The target is a bacterial PIN domain-containing protein.

Target sequence: MRVLIDTHVFIWWTSDVKKLSSRVHDLLLNPSTEAILSMVSIWEMQIKLSLGKLQFRTALSELVDDEINRNRIELLPLSLSHIYALSNLPNHHRDPFDRILIAQSMDEDLQILSIDEKFDAYGVKRLW

Starting nanobody, numbered sequentially along the chain: QVQLQESGGGLVQAGGSLRLSCAASGRTDSNYLMGWFRQAPGKEREFVATIVLSIDTTYYTDSVKGRFTISRDNAKNTVYLQMNSLKPDDTAVYYCAASGGLYRLFRRSDVYDYWGQGTQVTVSS

Predicted starting complex, target first:
């Protein structure tokens, strides 16, 4: 199973695993799960760190490297097809990072791990 | 910076039981996984069981499911392995291991940062 991890799920996975649902927790610990992190989520975390709205025990680059190398997290680069897919989304959603993740989920045909029920309105396959 | 001390190993007849203990000391407040590996003579070290300390979720290798139970005592920073219905194939040196991170590949020994010295378990026919 291939799953796209939203930014909050990644933050909780690395820092506060108790906030994950039992379903998301079990999916991520299943060795058959292909867990995918968008570079857009890394960009969002970098912004939050710079604003003092997020803290990690290590540098973000070290955390991401460890998750890739020791936890087999796969990175999804941002492509033009992801960006152009935004034109098919309703314009009333306000978080540009969430909109890109939705577009990537649709364009790449990925299920998404997220607590945010608002994602359901776009027809993405959300797991929680 | 974390030290692990196993105890409770020994000789037991097939069908018998043993309880292994692993006491953790040092800077244990960042441990996410604690578990057990074993190594029989001439074989590679293999995963037995682990517990995710933050949520008490447990995982076992298939050959011990239903016979072994991992548990912990938070007050003493101690993890236990209750081994029931022991078989000669369970004979091995049992190692306690701990990790400073939560890893999806927790069956792999290289994601565990700290190791005990091992305790011998021998199951006779």
């Amino acid at each position: 199973m291939r799953v796209l991890i939203d930014t909050h799920v990644f933050i909780w996975w690395t820092s506060d695993v108790k906030k994950l649902s039992s379903r998301v927790h079990d999916l991520l610990l299943n060795p058959s799960t292909e867990a995918i992190l968008s570079m857009v989520s890394i960009w969002e975390m970098q912004i939050k760190l710079s604003l003092g709205k997020l803290q990690f025990r290590t540098a973000l680059s070290e955390l991401v490297d460890d998750e890739i190398n020791r936890n087999r997290i796969e990175l999804l680069p941002l492509s033009l097809s992801h960006i152009y897919a935004l034109s098919n989304l309703p314009n009333h959603h306000r978080d540009p990072f969430d909109r890109i993740l939705i577009a990537q989920s649709m364009d790449e045909d990925l299920q998404i791990l997220s607590i945010d029920e608002k994602f359901d309105a776009y027809g993405v396959k959300r797991l929680w | 910076q974390v030290q692990l001390q196993e105890s409770g190993g020994g000789l037991v007849q097939a069908g018998g039981s043993l309880r292994l203990s692993c006491a953790a000391s040092g800077r244990t407040d960042s441990n996410y996984l604690m578990g057990w590996f074993r190594q029989a003579p001439g074989k590679e070290r293999e995963f037995v069981a682990t517990i995710v300390l933050s949520i008490d979720t447990t995982y076992y290798t298939d050959s011990v499911k239903g016979r072994f139970t991992i548990s912990r005592d938070n007050a003493k920073n101690t993890v236990y392995l209750q081994m029931n219905s022991l078989k000669p194939d369970d004979t091995a040196v049992y190692y306690c291991a701990a990790s400073g991170g939560l890893y999806r590949l927790f069956r792999r020994s290289d994601v565990y940062d700290y190791w005990g010295q091992g305790t011998q378990v021998t199951v006779s026919s």

All structures and binding changes described here are computed predictions rather than experimental observations.

The first variant changes the binder's arginine 104 to tryptophan, and predicted affinity falls below that of the starting design. From CDR3, Arg104 lies against the target's Trp13, Leu28 and Asn71 and hydrogen-bonds to the backbone of Leu28, Thr33, Asn71 and Arg72. With tryptophan, the complex cannot be modelled reliably. A rigid indole probably cannot reproduce the reach and hydrogen bonding of arginine, which stays.

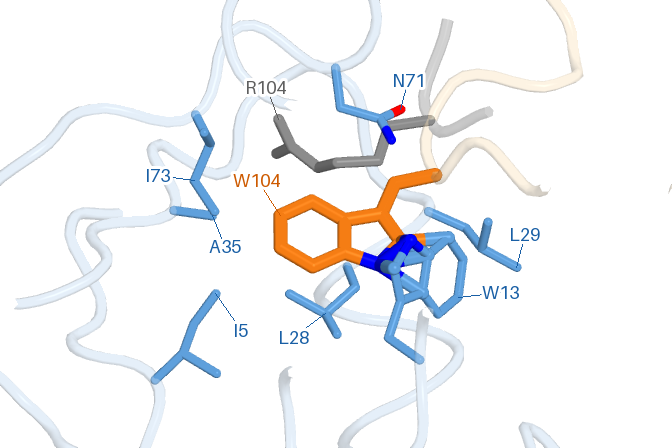
Arginine 104 to tryptophan near the target's Trp13, Leu28 and Asn71, with the old side chain gray, the new one orange and target residues blue. Here and below, any dashes link polar atoms that lie close in one sampled model; the text follows the consensus of the predictions, so the two can differ.

The verdict on leucine 102 to isoleucine, also in CDR3, is essentially unchanged predicted binding. Both isomers rest against the target's Trp13 and Val17 and make a backbone hydrogen bond to Asn71. The binder's Tyr59 gains a hydrogen bond to the target's Asp26 without evident benefit, and the working design keeps leucine.

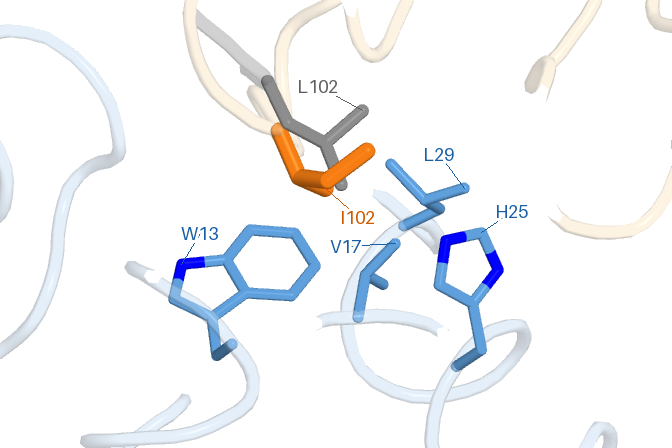
Leucine 102 to isoleucine, with the target's Trp13, Val17, His25 and Leu29.

Introduced into the working design, arginine 104 to asparagine is predicted to loosen binding. Again no dependable binding arrangement emerges. Asparagine can donate hydrogen bonds but is short and uncharged. Since neither bulk nor polarity alone substitutes, the site appears to favor a long side chain with a donor-rich tip, and Arg104 remains.

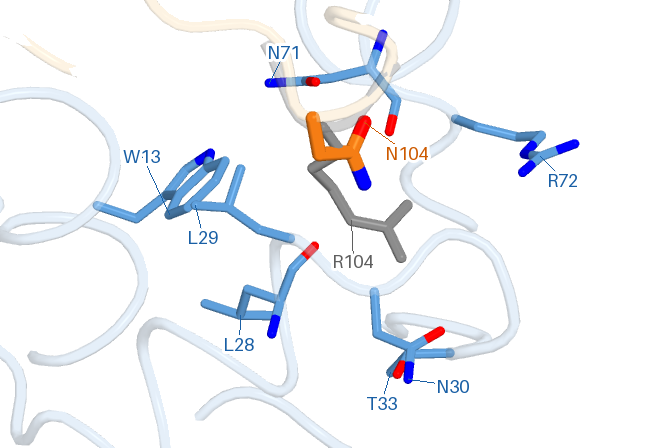
Arginine 104 to asparagine, overlaid on the earlier design's pose, near the target's Trp13, Leu28, Thr33 and Asn71.

Next comes serine 30 to threonine in CDR1, which leaves modelled binding about the same. Either residue only grazes the target's Arg57, so the added methyl group seems to have little to engage. Serine is kept.

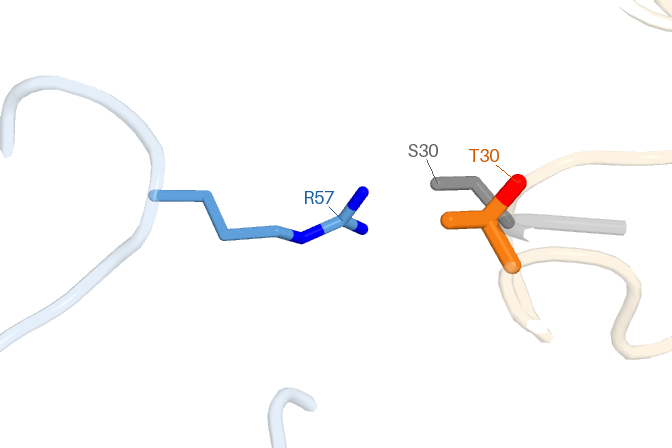
Serine 30 to threonine, with the target's Arg57.

For glycine 101 to tryptophan in CDR3, the prediction is improved binding. Glycine makes no lasting contact, whereas the indole settles against the target's Arg57, Thr58 and Leu63, plausibly covering nonpolar surface that was unused. The binder's Ser30 gains a backbone hydrogen bond to the target's Arg57, and its Tyr32 bonds to the backbone of the target's Ser15, although its Tyr103 loses a hydrogen bond to the target's Arg70. Trp101 joins the working design.

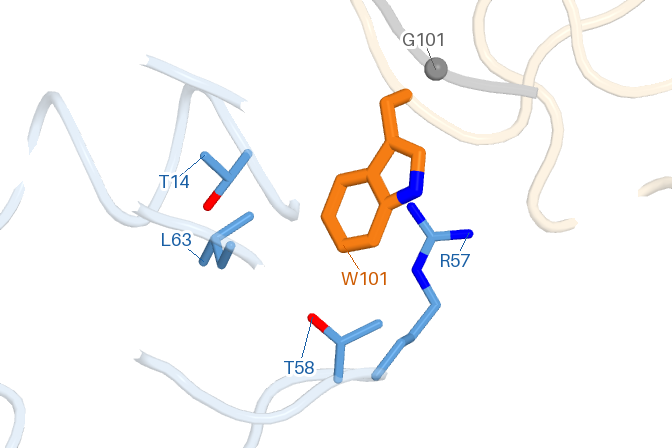
Glycine 101 to tryptophan, with the target's Thr14, Arg57, Thr58 and Leu63.

In the valine 111 to aspartate variant, the interface is predicted to bind far worse. This CDR3 valine only brushes the target's Arg70, and although a carboxylate might seem a natural partner, the variant yields no reliable complex. So light a contact does not explain the loss; valine may instead help support the loop's shape. The replacement is dropped.

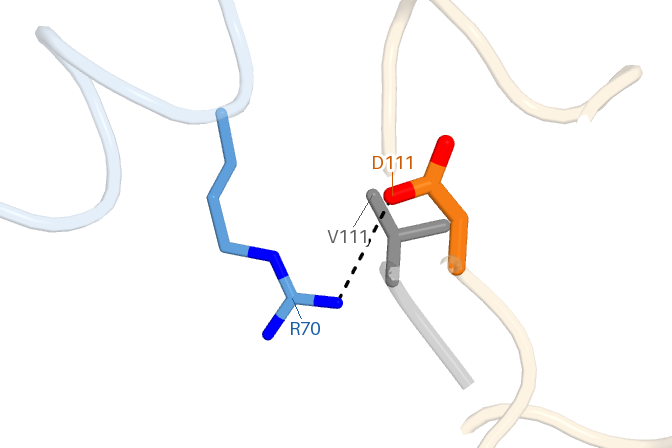
Valine 111 to aspartate, with the target's Arg70.

With serine 54 to tryptophan in CDR2, predicted affinity improves over the working design. Both residues contact the target's Lys18, but a ring offers a broader face to the lysine's methylene chain, a likely source of the gain. The binder's Ile55 also reaches the target's Val17, while the binder's Thr57 leaves the target's His25. Trp54 is carried forward.

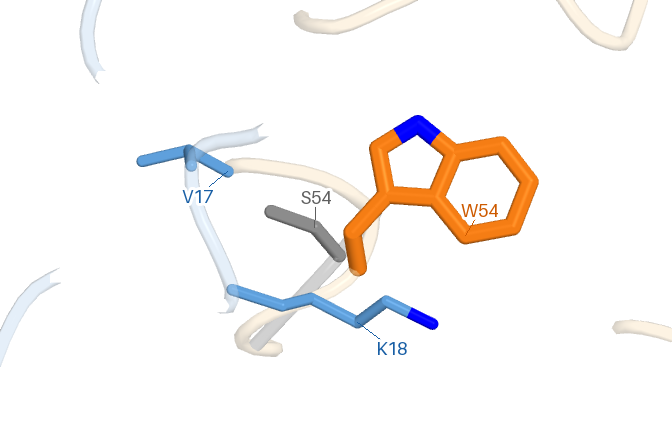
Serine 54 to tryptophan, with the target's Val17 and Lys18.

The verdict on tryptophan 54 to tyrosine is a further improvement in predicted binding. The contact with the target's Lys18 persists, and the binder's Arg104 adds a hydrogen bond to the backbone of the target's Asn30. Both aromatics outperform serine, suggesting that a ring suits this spot, though the local contacts do not show why the smaller one is preferred. The working design takes Tyr54.

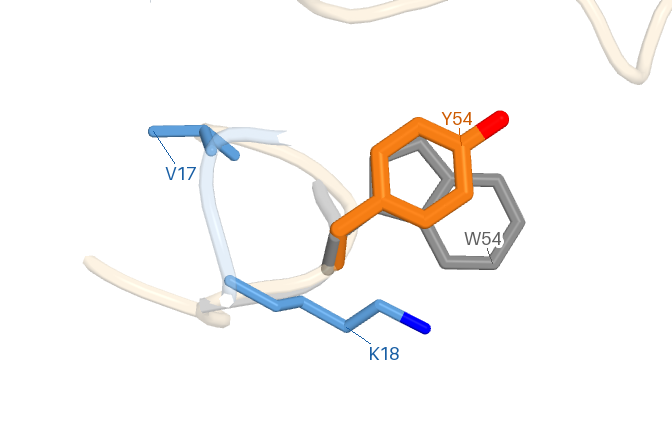
Tryptophan 54 to tyrosine, with the target's Val17 and Lys18.

Built into the working design, isoleucine 55 to phenylalanine loosens modelled binding sharply. In CDR2, isoleucine fits against the target's Val17, Lys18 and His25; phenylalanine trades Lys18 for Leu20. The hydrogen bonds from the binder's Ser30 to the target's Arg57 and from its Arg104 to the target's Asn30 also disappear. The larger ring may shift how the whole nanobody sits, and Ile55 stays.

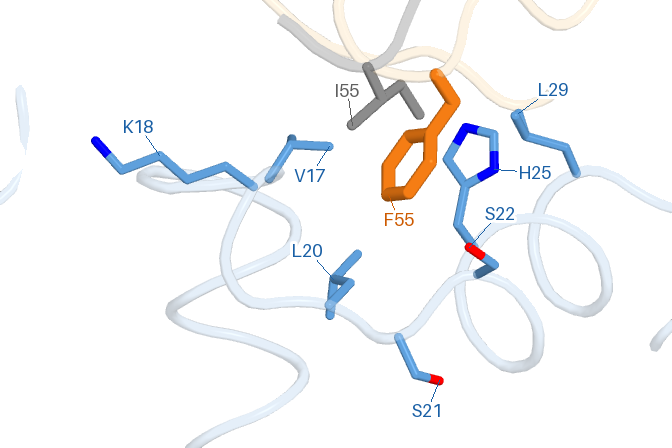
Isoleucine 55 to phenylalanine, with target residues including Val17, Lys18, Leu20 and His25.

Here leucine 105 to phenylalanine is examined, and predicted binding is largely unaffected. This CDR3 leucine leans on the target's Arg72, and the ring extends that contact to Pro31 and Asn71. However, the binder's Arg104 loses its hydrogen bond to the Arg72 backbone, which may offset the added surface. The replacement is not adopted at this step.

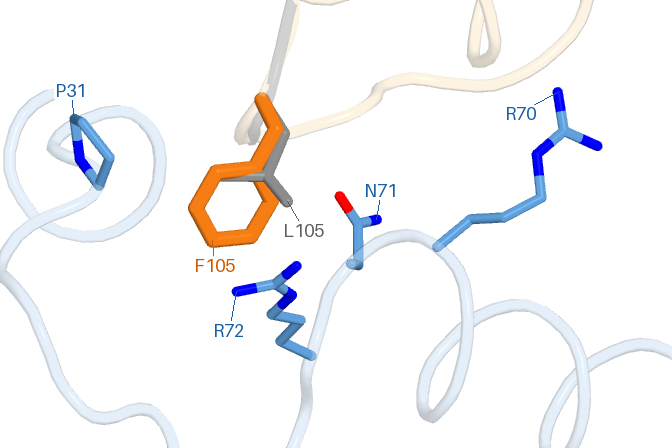
Leucine 105 to phenylalanine, with the target's Pro31, Arg70, Asn71 and Arg72.

For leucine 102 to methionine, the prediction is much poorer binding. In the current working design, leucine touches the target's Leu29 as well as Trp13 and Val17. Methionine keeps the latter contacts and the backbone bond to Asn71 but misses Leu29. Elsewhere, the binder's Ser30 loses its bond to the target's Arg57, and its Ile55 parts from the target's Val17. These losses may contribute, without clearly accounting for so large a drop. Leucine is retained.

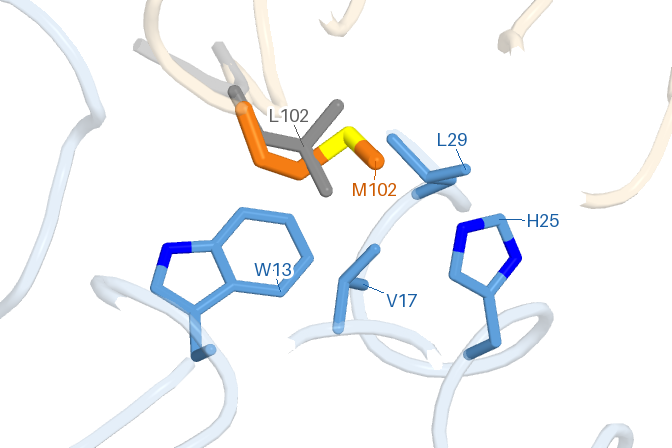
Leucine 102 to methionine, with the target's Trp13, Val17, His25 and Leu29.

In the variant combining tyrosine 103 to arginine with leucine 105 to phenylalanine, the interface is predicted to bind better. At position 103 in CDR3, a hydrogen bond to the target's Asp66 becomes a salt bridge, while contact with Arg70 persists and that with Asn71 is lost. Phe105 again spans the target's Pro31, Asn71 and Arg72.

There are possible costs: the binder's Arg103 and Arg108 lie near the target's like-charged Arg70 and Arg72, respectively. Its Leu102 also leaves the target's Leu29, and its Arg104 loses the bond to Arg72. Because Phe105 alone made little difference, the gain probably comes from Arg103 and its salt bridge, though it may depend on the pairing. Both replacements enter the working design.

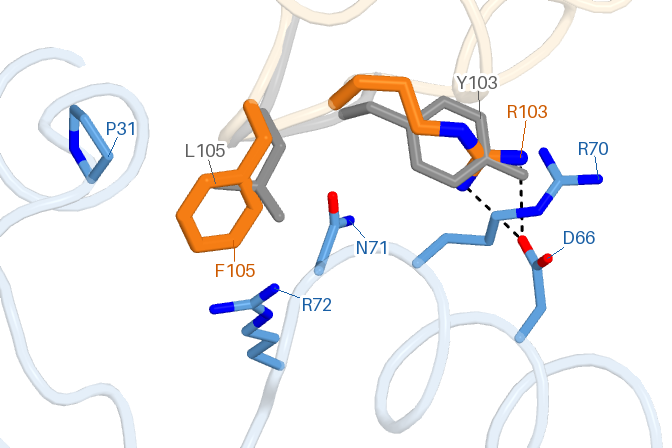
Tyrosine 103 to arginine and leucine 105 to phenylalanine, with the target's Pro31, Asp66, Arg70, Asn71 and Arg72.

With aspartate 113 to phenylalanine in CDR3, predicted affinity declines against the working design. Aspartate forms a salt bridge with the target's Arg70, which phenylalanine scarcely reaches. Losing that charge pair is the likely cause, especially with the binder's Arg103 also near Arg70. Asp113 stays.

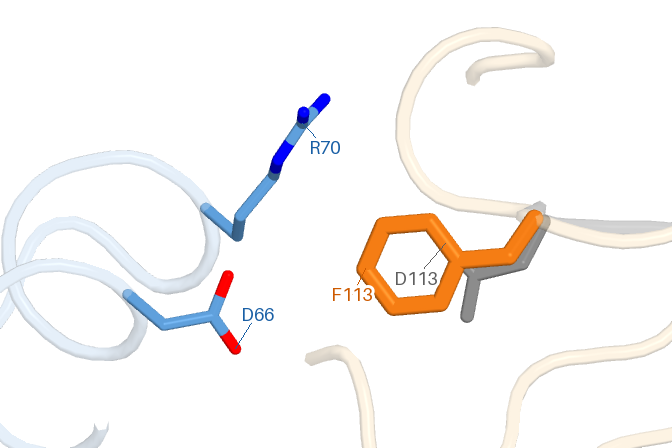
Aspartate 113 to phenylalanine, with the target's Asp66 and Arg70.

The verdict on leucine 102 to alanine is little change in predicted binding. Alanine keeps the contact with the target's Trp13 and the backbone bond to Asn71 but falls short of Val17. The binder's Tyr54 gains contact with the target's His25, while its Ser30 disengages from the target's Arg57 and its Tyr32 loses the bond to the target's Ser15. Leucine's bulk thus appears dispensable, but alanine offers no advantage and is not adopted.

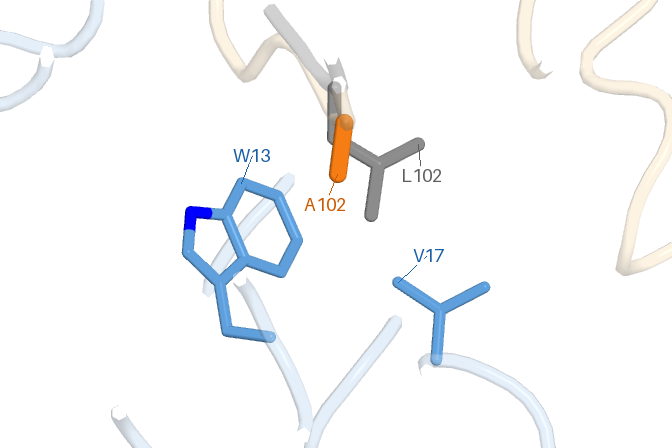
Leucine 102 to alanine, with the target's Trp13 and Val17.

Placed in the working design, leucine 102 to valine is predicted to weaken binding. Valine preserves leucine's contacts with the target's Trp13, Val17 and Asn71, and the changes elsewhere match those seen with alanine, so the contacts do not explain the result. Neither size nor branching gives a simple rule, since alanine is tolerated, as was isoleucine in the starting design. Leucine remains.

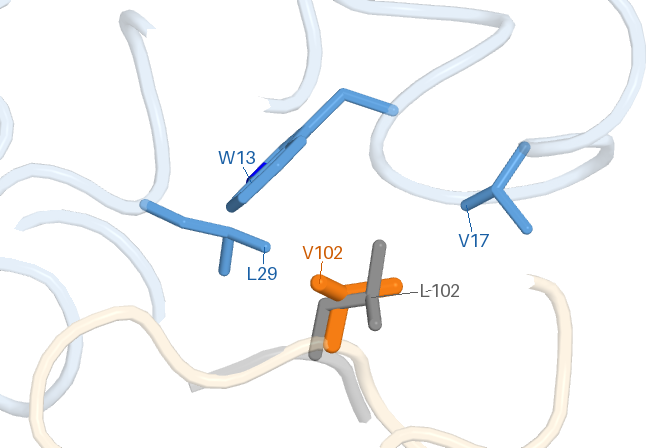
Leucine 102 to valine, with the target's Trp13, Val17 and Leu29.

The best design overall carries Tyr54, Trp101, Arg103 and Phe105. It is predicted to bind far better than the starting nanobody, and its interface is modelled with confidence.

Final sequence: QVQLQESGGGLVQAGGSLRLSCAASGRTDSNYLMGWFRQAPGKEREFVATIVLYIDTTYYTDSVKGRFTISRDNAKNTVYLQMNSLKPDDTAVYYCAASGWLRRFFRRSDVYDYWGQGTQVTVSS

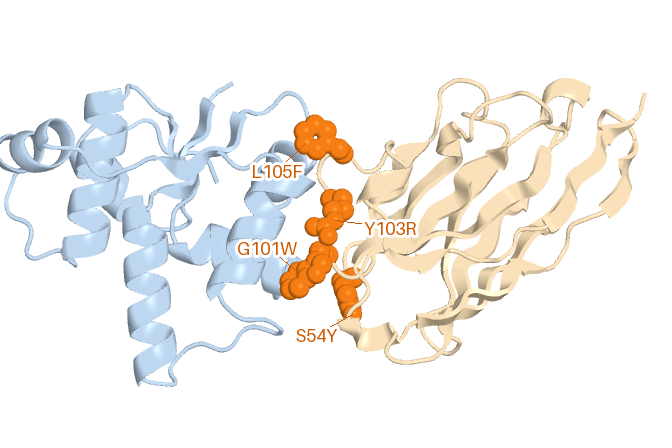
The final complex, with the target pale blue, the binder pale orange and the side chains that differ from the start as orange spheres.

Against this target, the predictions favor an interface carried mainly by CDR3. They call for arginine at binder position 104, reaching past the target's Trp13 to the backbone of Leu28, Asn30, Thr33 and Asn71, and tryptophan at 101 to cover the target's Thr14, Arg57, Thr58 and Leu63. Complementary charges are favored, with the binder's Arg103, tested only alongside Phe105, facing the target's Asp66 and the binder's Asp113 facing the target's Arg70. In CDR2, they favor an aromatic at 54, preferably tyrosine, against the target's Lys18, with the compact Ile55 beside it.

The models tolerate leucine or phenylalanine at binder position 105, and leucine, isoleucine or alanine at 102 in the designs where each was tried. They disfavor tryptophan or asparagine at 104, valine at 102 and phenylalanine at 113, and most strongly phenylalanine at 55, methionine at 102 and aspartate at 111.